The target is a CHC2-type zinc finger domain protein from Planctomycetales. Its site spans the loops and short strands of the finger and an adjoining helical surface, and the binder is an antibody Fv.

Target sequence: MMFSMHNRTSQYIDFEQLRREASMEQVLALVGYKPSTTCGAQWRGPCPIHNATSPGSRSLSINLERNVFQCFSCGAKGNQLDLAAALFGLTVYEAARELCRQLGIDPPTK

Starting Fv: VH: QVQLVQSGAEVKKPGASVKVSCKASGYTFGFYIAHWVRQAPGQGLEWMGEIFSYDDTINYNEKFNTRVTMTRDTSTSTVYMELSSLRSEDTAVYYCVLQVFTMGRTGSKYWGQGTTVTVSS VL: DIQLTQSPSFLSASVGDRVTITCSASTSVDDIEWYQQKPGKAPKLLIYTASTLQSGVPSRFSGSGSGTEFTLTISSLQPEDFATYYCHQRYENLVTFGQGTKLEIK

Predicted complex (target, then binder):
């Protein structure tokens, strides 16, 4: 999606700032995510995007310090906002608003 | 709907290079993976490699690693595959494949129409 | 390297038959996709995540399996089902297709 035409008022969420305020760990906690294995900030577990069914699956790789994920089975990859969008079935913009609501964050705006 | 339109058929001599383009049209939101897959006459499907839209990470099938270059141009929504040092066994149909992750769905895949590359002396 | 081996490589069957095609992976995989390809056409996705039908695919197609063994079943062959079938998987940075199963009319 290309950047949309600017409105009279700034209505756009500052995604860069939101990524600093809403961590991957907080997003995962909202959905009750349970990793299969952990090594510090590096988690492995089932991928909720392709709905992995195997107990103990390690196809999803998550780095809590870098706030990134990648599934080695379906190829999904992104930051915590991309993950939230995929899990909630929303656009990234809509997921950002929903995360702000659920986490009690005033949406950072530009 | 996402649609992929590939560049036209190519006839090349051994030792030459070919660059195939794949232009995406329609609405795409979020991240995607662009893949290239080829199929020689009467043969099966062979994955050549991929490029991730998120960070432009590229993974090549080792069979092609020294001869293939994949690129994309975000301003034109076009991905490219260039294969160098062509041989007759590179004669094949080359497909681009766009894998998109939207609305909670896994791996929706859109295939281009294919580009026939013929390598002959 | 991950290998996907399909069985059989070639199958002759009649309209109305039940057909089963297997895909064996050299190591455990989390997900398998099945594709149908007709001559001169790009492959068409039938099944993803081993058992989920792609939108618009007839219910006579089904998939099952986990770990290293997966199957594609067509419960009652139709004339339009004569094609080549491929399984497909991703493992880390490598995508692999099986060698294909050509399904022909008897």
């Amino acid at each position: 999606m290309m950047f949309s035409m600017h409105n009279r008022t700034s209505q756009y969420i500052d995604f860069e700032q939101l990524r600093r305020e809403a961590s991957m760990e907080q997003v995962l906690a909202l959905v009750g995510y349970k990793p299969s294995t952990t090594c510090g900030a590096q988690w492995r577990g089932p991928c909720p995007i392709h709905n992995a069914t195997s107990p103990g699956s390690r196809s999803l790789s998550i780095n809590l310090e870098r706030n990134v994920f990648q599934c080695f089975s379906c190829g999904a990859k992104g930051n915590q906002l991309d993950l939230a969008a995929a899990l909630f079935g929303l656009t990234v913009y809509e997921a950002a608003r929903e995360l702000c609501r659920q986490l009690g964050i005033d949406p950072p705006t530009k | 709907q996402v649609q992929l339109v590939q560049s036209g058929a190519e006839v090349k001599k051994p030792g030459a290079s070919v660059k195939v383009s794949c232009k995406a049209s329609g609405y795409t939101f979020g991240f995607y993976i662009a893949h290239w897959v080829r199929q020689a006459p009467g043969q099966g499907l062979e994955w050549m490699g991929e490029i991730f839209s998120y960070d432009d990470t590229i993974n090549y099938n080792e069979k092609f690693n020294t001869r293939v270059t994949m690129t994309r141009d975000t301003s034109t929504s076009t991905v490219y595959m260039e294969l160098s040092s062509l041989r007759s066994e590179d004669t094949a149909v080359y497909y681009c494949v766009l894998q998109v992750f939207t609305m909670g769905r896994t791996g929706s895949k859109y295939w281009g129409q294919g580009t026939t590359v013929t390598v002959s002396s | 390297d991950i290998q996907l081996t399909q069985s059989p490589s070639f199958l002759s069957a009649s309209v109305g038959d039940r057909v089963t095609i297997t895909c064996s992976a050299s190591t455990s995989v989390d997900d398998i996709e099945w594709y149908q390809q007709k001559p001169g056409k790009a492959p068409k996705l039938l099944i993803y995540t081993a058992s989920t039908l792609q939108s618009g695919v007839p219910s006579r197609f089904s998939g099952s399996g986990s770990g290293t063994e997966f199957t594609l079943t067509i419960s009652s062959l139709q004339p339009e089902d004569f094609a080549t079938y491929y399984c497909h998987q991703r493992y880390e940075n490598l995508v692999t297709f099986g060698q294909g199963t050509k399904l022909e009319i008897k």

Numbering runs sequentially along each chain. Antibody residues are marked VH or VL, and unmarked residues belong to the target. Nothing here is measured in a lab: every structure and every outcome is computed.

In the starting model, VH F31, VH F52, VH Y54, VH D55 and VH T57 gather around A76, K77 and G78. VH Q99, VH F101, VL R90 and VL E92 line the stretch from F72 to A76, while VL D30 reaches the H50 loop. Each variant is compared with the parent, the best design up to that point.

As a result of Q to F at VH position 99, D to S at VL position 30 and R to F at VL position 90, predicted affinity decreases. In the parent, VH Q99 hydrogen bonds to the C74 backbone, VL D30 bonds to H50, S57 and S59, and VL R90 lies along F72 to G75. Phenylalanine cannot replace the glutamine's bond, and serine has less reach than aspartate. The variant cannot be placed reliably, so these are only possible causes.

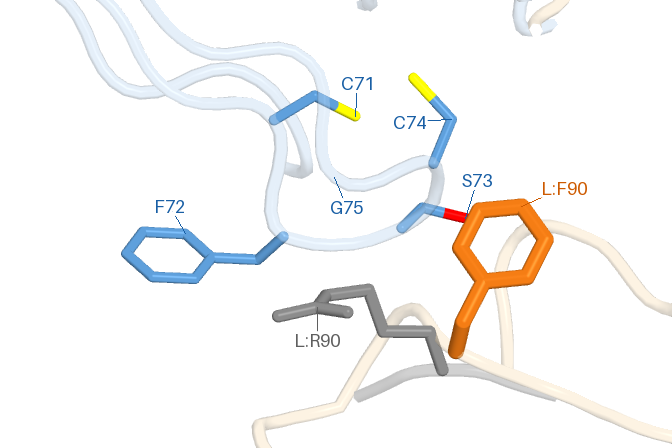
R to F at VL position 90, overlaid on the parent's pose near C71 to G75, with the old side chain gray, the new one orange and the target blue. Throughout, dashed lines are the polar contacts of just the one model drawn; the text counts only contacts that most of the models share.

Binding after F to Y at VH position 29 and E to K at VL position 92 is predicted to be stronger. The tyrosine rests against T91, where the phenylalanine had no steady partner. VL K92 keeps the glutamate's contact and backbone hydrogen bond with F72, a bond that needs no particular charge. Either mutation could supply the gain, and both enter the new parent.

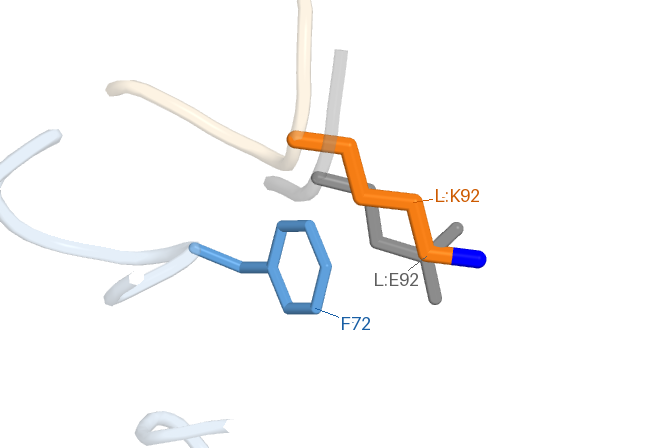
E to K at VL position 92, beside F72.

With Y to R at VH position 54 and R to H at VL position 90, predicted affinity is severely compromised. VH Y54 had covered K77, G78 and N79, and VL R90 had touched F72, S73 and G75. No dependable pose emerges. An arginine may be repelled by K77, and histidine may be too short to follow the finger's turn.

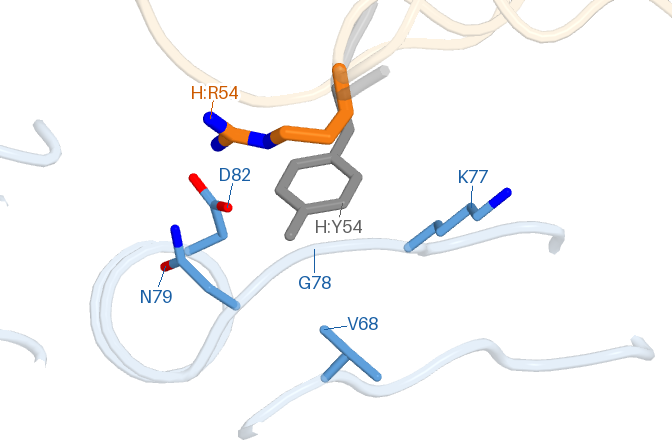
Y to R at VH position 54, overlaid on the parent's pose near K77, G78, N79 and D82.

In silico, Y to N at VH position 54, F to L at VH position 101 and M to R at VH position 103 should raise affinity greatly. VH N54 trades the ring's broad contact for a hydrogen bond to the K77 backbone and a place against D82, polar partners that suit a small amide. VL Y91 gains contact with F72. VH L101 touches A76, where phenylalanine spanned C74 to A76. VH R103 leaves methionine's partner F88 to lie against L87 and form a backbone hydrogen bond with A86. The credit cannot be divided, and all three mutations carry forward.

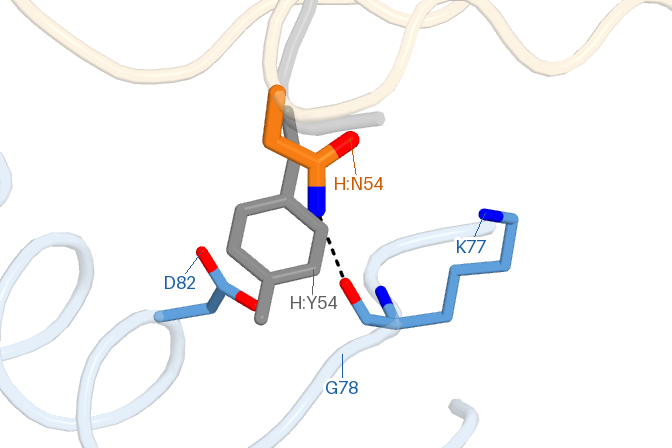
Y to N at VH position 54 near K77, G78 and D82, with the old binder overlaid on the new pose.

The modeled complex suggests that G to P at VH positions 30 and 104 loosens binding. VH P30 settles against L90 and T91, where glycine only grazed L90, while VH P104 gives up a faint touch on I49. VH F31 shifts from A76 to A86. The variant gains contacts overall, so they do not explain the result; proline may restrict loops that need glycine's freedom.

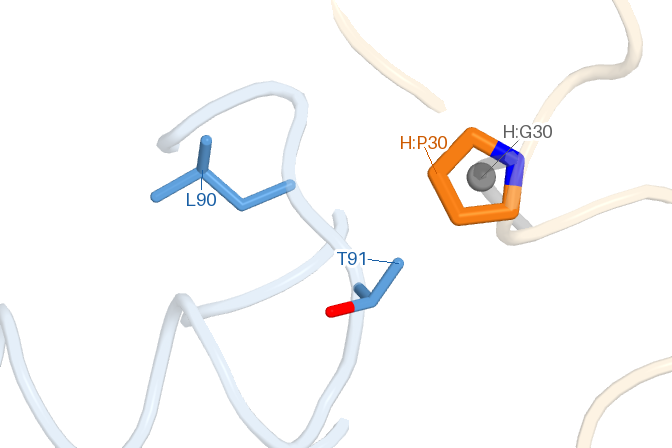
G to P at VH position 30, beside L90 and T91.

Following L to M at VH position 101 and R to A at VL position 90, predicted affinity falls sharply. The leucine had sat on A76 and the arginine along S73, C74 and G75, and the variant has no trustworthy pose. Methionine is a fairly conservative replacement, whereas alanine removes most of a long side chain, making it the likelier culprit.

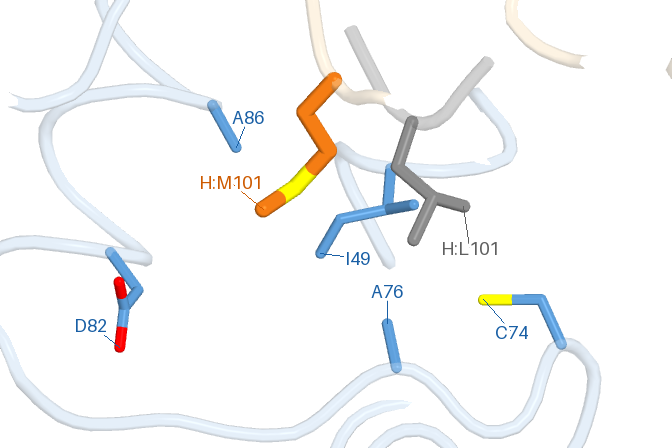
L to M at VH position 101, near I49, C74, A76, D82 and A86.

Binding after F to S at VH position 52, T to H at VL position 49 and K to H at VL position 92 is expected to be much weaker. VL H49 firms up a marginal contact with H50, and VL H92 preserves the interactions with F72. VH S52, however, scarcely reaches K77, whereas the ring covered both G75 and K77, and VH T57 no longer rests against that lysine. Losing the cover over K77 is a plausible cause.

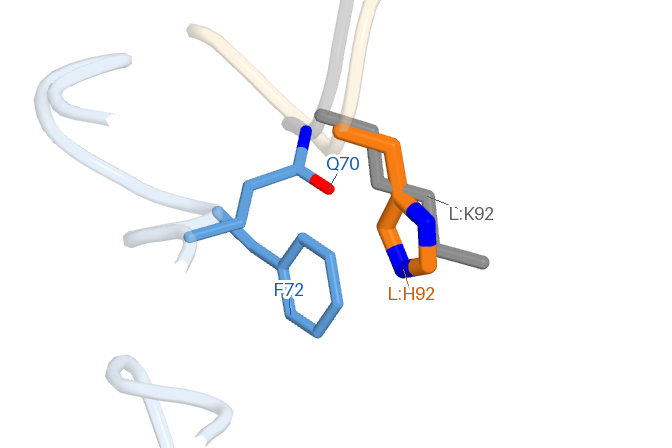
K to H at VL position 92, near Q70 and F72.

For Y to L at VH position 29, D to K at VH position 55 and L to F at VH position 101, computed affinity is badly compromised. The model finds no convincing pose. VH Y29 had only brushed G89 and T91, and the return to phenylalanine over A76 restores a residue that earlier parents accommodated. Suspicion falls on VH K55, which replaces a salt bridge to K77 with a like charge.

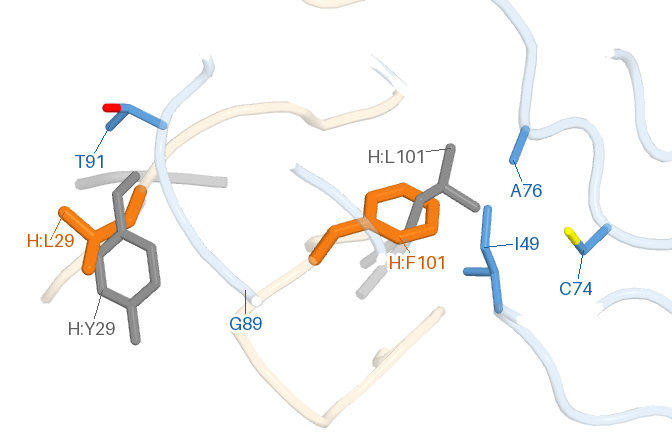
L to F at VH position 101 and Y to L at VH position 29, overlaid on the parent's pose near I49, C74, A76, G89 and T91.

In silico, D to H at VL position 31 and R to N at VL position 90 should lower affinity substantially. The aspartate had hydrogen bonded to H50, and the arginine had followed S73 to G75. The variant's placement is uncertain, but a ring may not reproduce the carboxylate's bond, and asparagine lacks arginine's length.

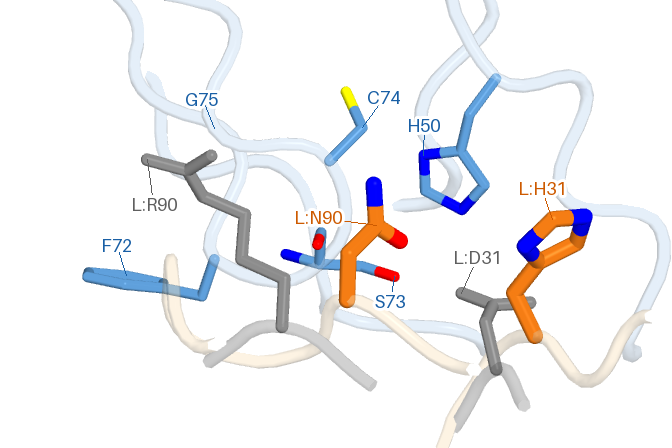
R to N at VL position 90 and D to H at VL position 31, near H50 and F72 to G75.

Modeling suggests that G to S at VH position 104 and N to W at VL position 93 loosen binding. The old residues just skimmed I49 and Q70, respectively, and neither replacement finds a steady partner. VH F31 gains A86, but VH T106 loses H50. The tryptophan adds bulk without interface, though the contacts point to no clear cause.

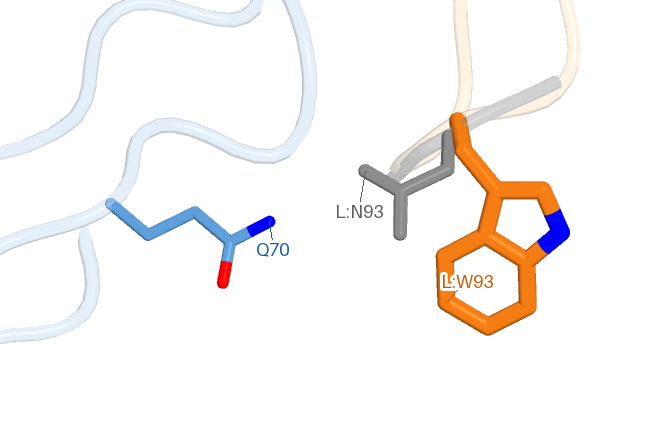
N to W at VL position 93, near Q70.

As a result of T to P at VH position 102 and Y to D at VL position 91, predicted affinity drops steeply. The proline sits more firmly on A86 than threonine did, but VH R103 loses its backbone bond to A86 and its contact with L87, and VH T106 leaves H50. VL D91 hardly meets F72, which the tyrosine lay against. A distorted CDR-H3 and a lost aromatic partner could both contribute.

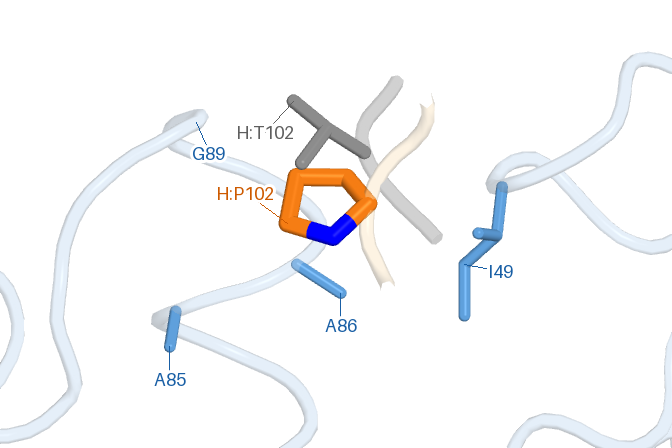
T to P at VH position 102, near I49, A85, A86 and G89.

Binding after G to S at VH position 30, D to E at VL position 30 and R to M at VL position 90 is predicted to be far weaker. No reliable pose is found. In the parent, VH G30 only grazes L90 and VL D30 only skirts the loop around S57, so the larger loss is probably VL R90 along S73 to G75. Methionine offers length but no charged, hydrogen-bonding tip.

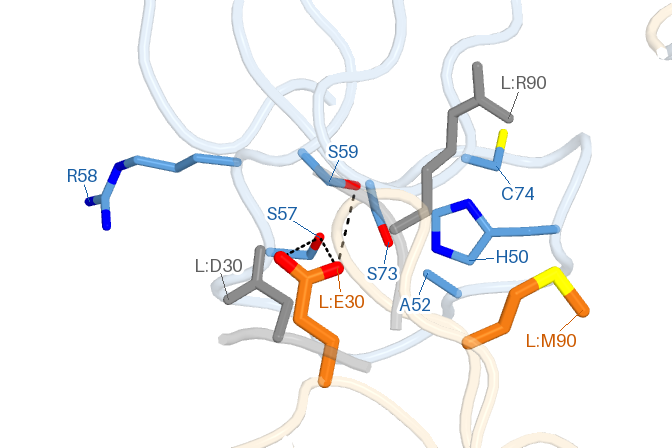
D to E at VL position 30 and R to M at VL position 90, near H50, S57, S59, S73 and C74.

With G to F at VH position 104 and D to E at VL position 30, predicted affinity is essentially unaltered, and the parent stays. VH F104 remains as marginal to I49 as glycine. The longer VL E30 hydrogen bonds to H50, S57 and S59 and touches S73, but VL Y91 loses F72 and VH F31 loses A76, so gains and losses may cancel. Glutamate's acceptance here makes it a less likely cause of the previous variant's decline.

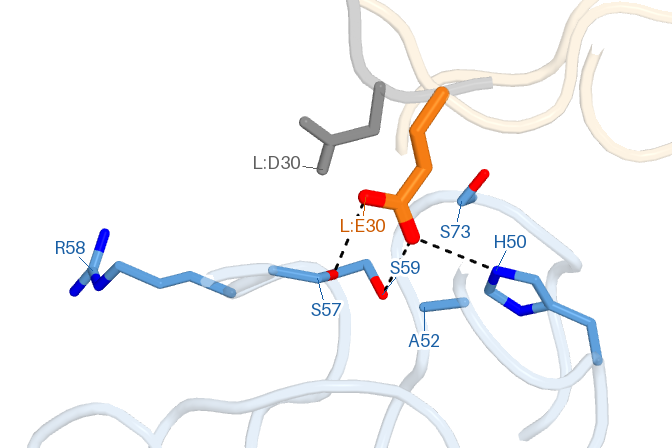
D to E at VL position 30, near H50, S57, S59 and S73.

In silico, D to N at VL position 30, D to Q at VL position 31 and Y to G at VL position 91 should lower affinity markedly. VL N30 is as peripheral as the aspartate, VL Q31 loses the hydrogen bond to H50, and VL G91 has no ring to offer F72. VL R90 also loses S73, and VL K92 loses its backbone bond to F72, suggesting that these neighboring contacts support one another.

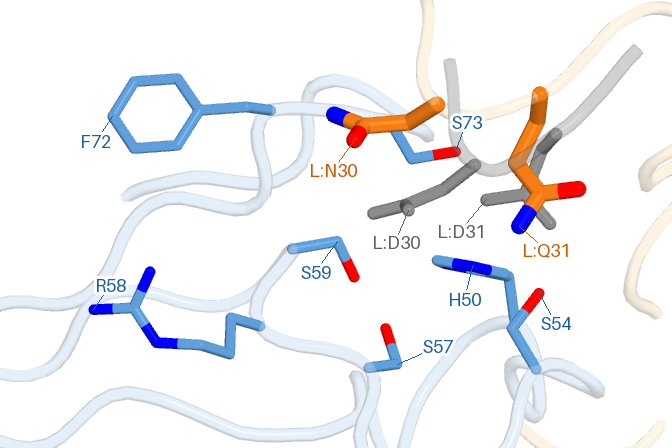
D to N at VL position 30 and D to Q at VL position 31, near H50, S59, F72 and S73.

The modeled complex suggests that F to I at VH position 31 and D to L at VL position 30 tighten binding. VH I31 nestles against A86 instead of A76 and K77. VL L30 replaces the aspartate's glancing contacts with a seat against S59, F72 and S73, where a hydrophobic side chain can plausibly shield the F72 ring. VH R103 also gains V31, and VL T49 gains N51. The pair is carried into the new parent, with their separate contributions unknown.

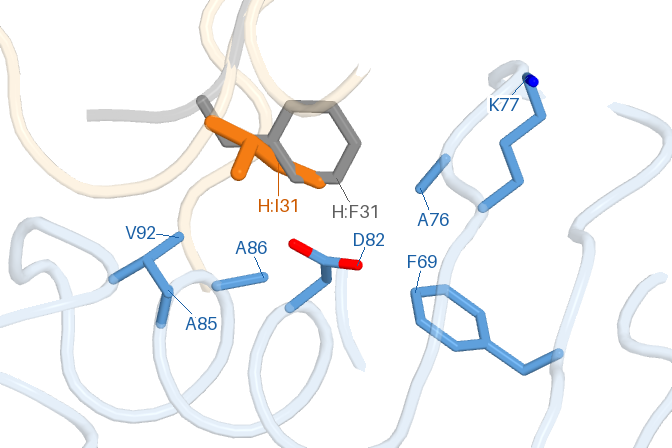
F to I at VH position 31, near A76, K77, D82, A85 and A86.

After Y to F at VH position 29 and K to I at VL position 92, predicted affinity decreases sharply. VH Y29 had rested on G89, and VL K92 had lain against F72 and bonded to its backbone. The pose is now unresolved. Glutamate, lysine and histidine have all supported that bond, so isoleucine's branching may disturb it, although the missing tyrosine hydroxyl could also matter.

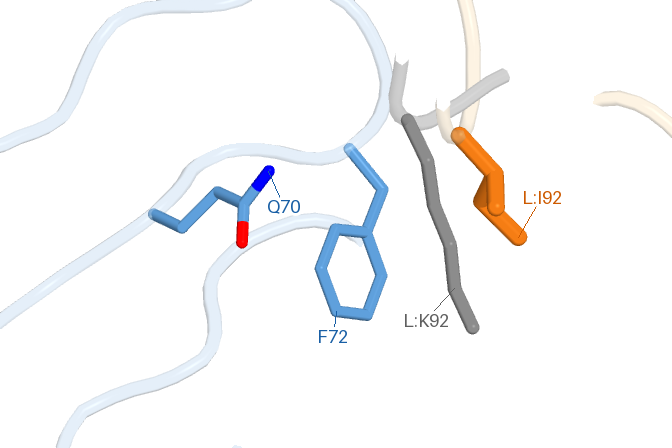
K to I at VL position 92, overlaid on the parent's pose near Q70 and F72.

Binding after I to G at VH position 31, T to E at VH position 57 and R to Y at VH position 103 is expected to be much weaker. The parent's residues engage A86, K77 and the V31, A86 and L87 patch, respectively. Without a credible pose the cause is open: glycine removes the side chain on A86, tyrosine may fit poorly where flexible arginine lay, and glutamate, despite its complementary charge, may not match threonine's hydrogen bond to K77.

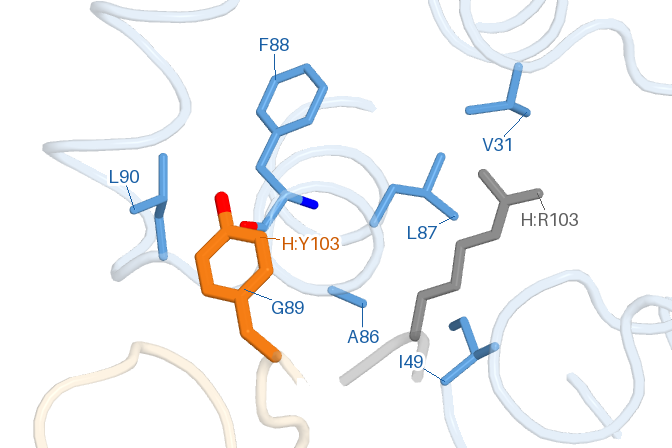
R to Y at VH position 103, overlaid on the parent's pose near V31, I49, A86 and L87.

The best design overall is the standing parent, with a confidently modeled interface and far stronger predicted binding than the start. Its mutated residues are VH Y29, VH I31, VH N54, VH L101, VH R103, VL L30 and VL K92.

Final Fv: VH: QVQLVQSGAEVKKPGASVKVSCKASGYTYGIYIAHWVRQAPGQGLEWMGEIFSNDDTINYNEKFNTRVTMTRDTSTSTVYMELSSLRSEDTAVYYCVLQVLTRGRTGSKYWGQGTTVTVSS VL: DIQLTQSPSFLSASVGDRVTITCSASTSVLDIEWYQQKPGKAPKLLIYTASTLQSGVPSRFSGSGSGTEFTLTISSLQPEDFATYYCHQRYKNLVTFGQGTKLEIK

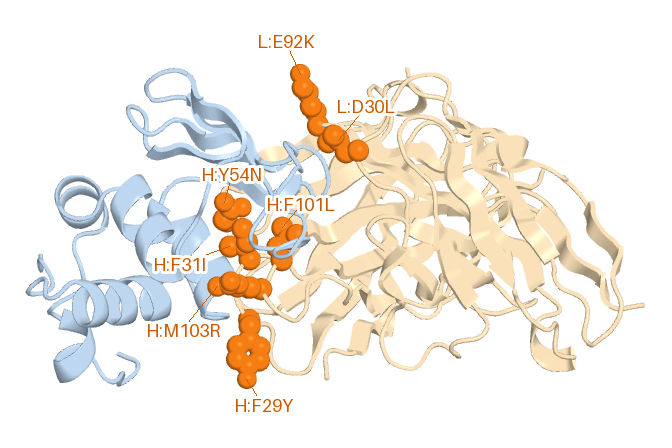
The whole final complex, with the target pale blue, the binder pale orange and side chains that differ from the start as orange spheres.

The predictions favor a binder that grips the stretch from F72 to K77 and extends onto the helix at A86. Around K77, they favor an aromatic at VH 52, an acid at VH 55, threonine at VH 57 and a small amide at VH 54 that bonds to the K77 backbone and to D82. Along the finger, they favor leucine at VL 30 and tyrosine at VL 91 against F72, a backbone bond from VL 92, arginine at VL 90 over S73 to G75, glutamine at VH 99 for the C74 backbone and aspartate at VL 31 for H50. Toward the helix, they favor aliphatic side chains at VH 31 and VH 101, arginine at VH 103 against V31 and L87, and tyrosine at VH 29 beside G89.

They disfavor replacing VL R90, placing positive charge beside K77, stripping the rings from VH 52 or VL 91, and adding proline to CDR-H3. Because mutations always come in groups here, these preferences are inferences, and the case for keeping VL R90 rests on the most variants.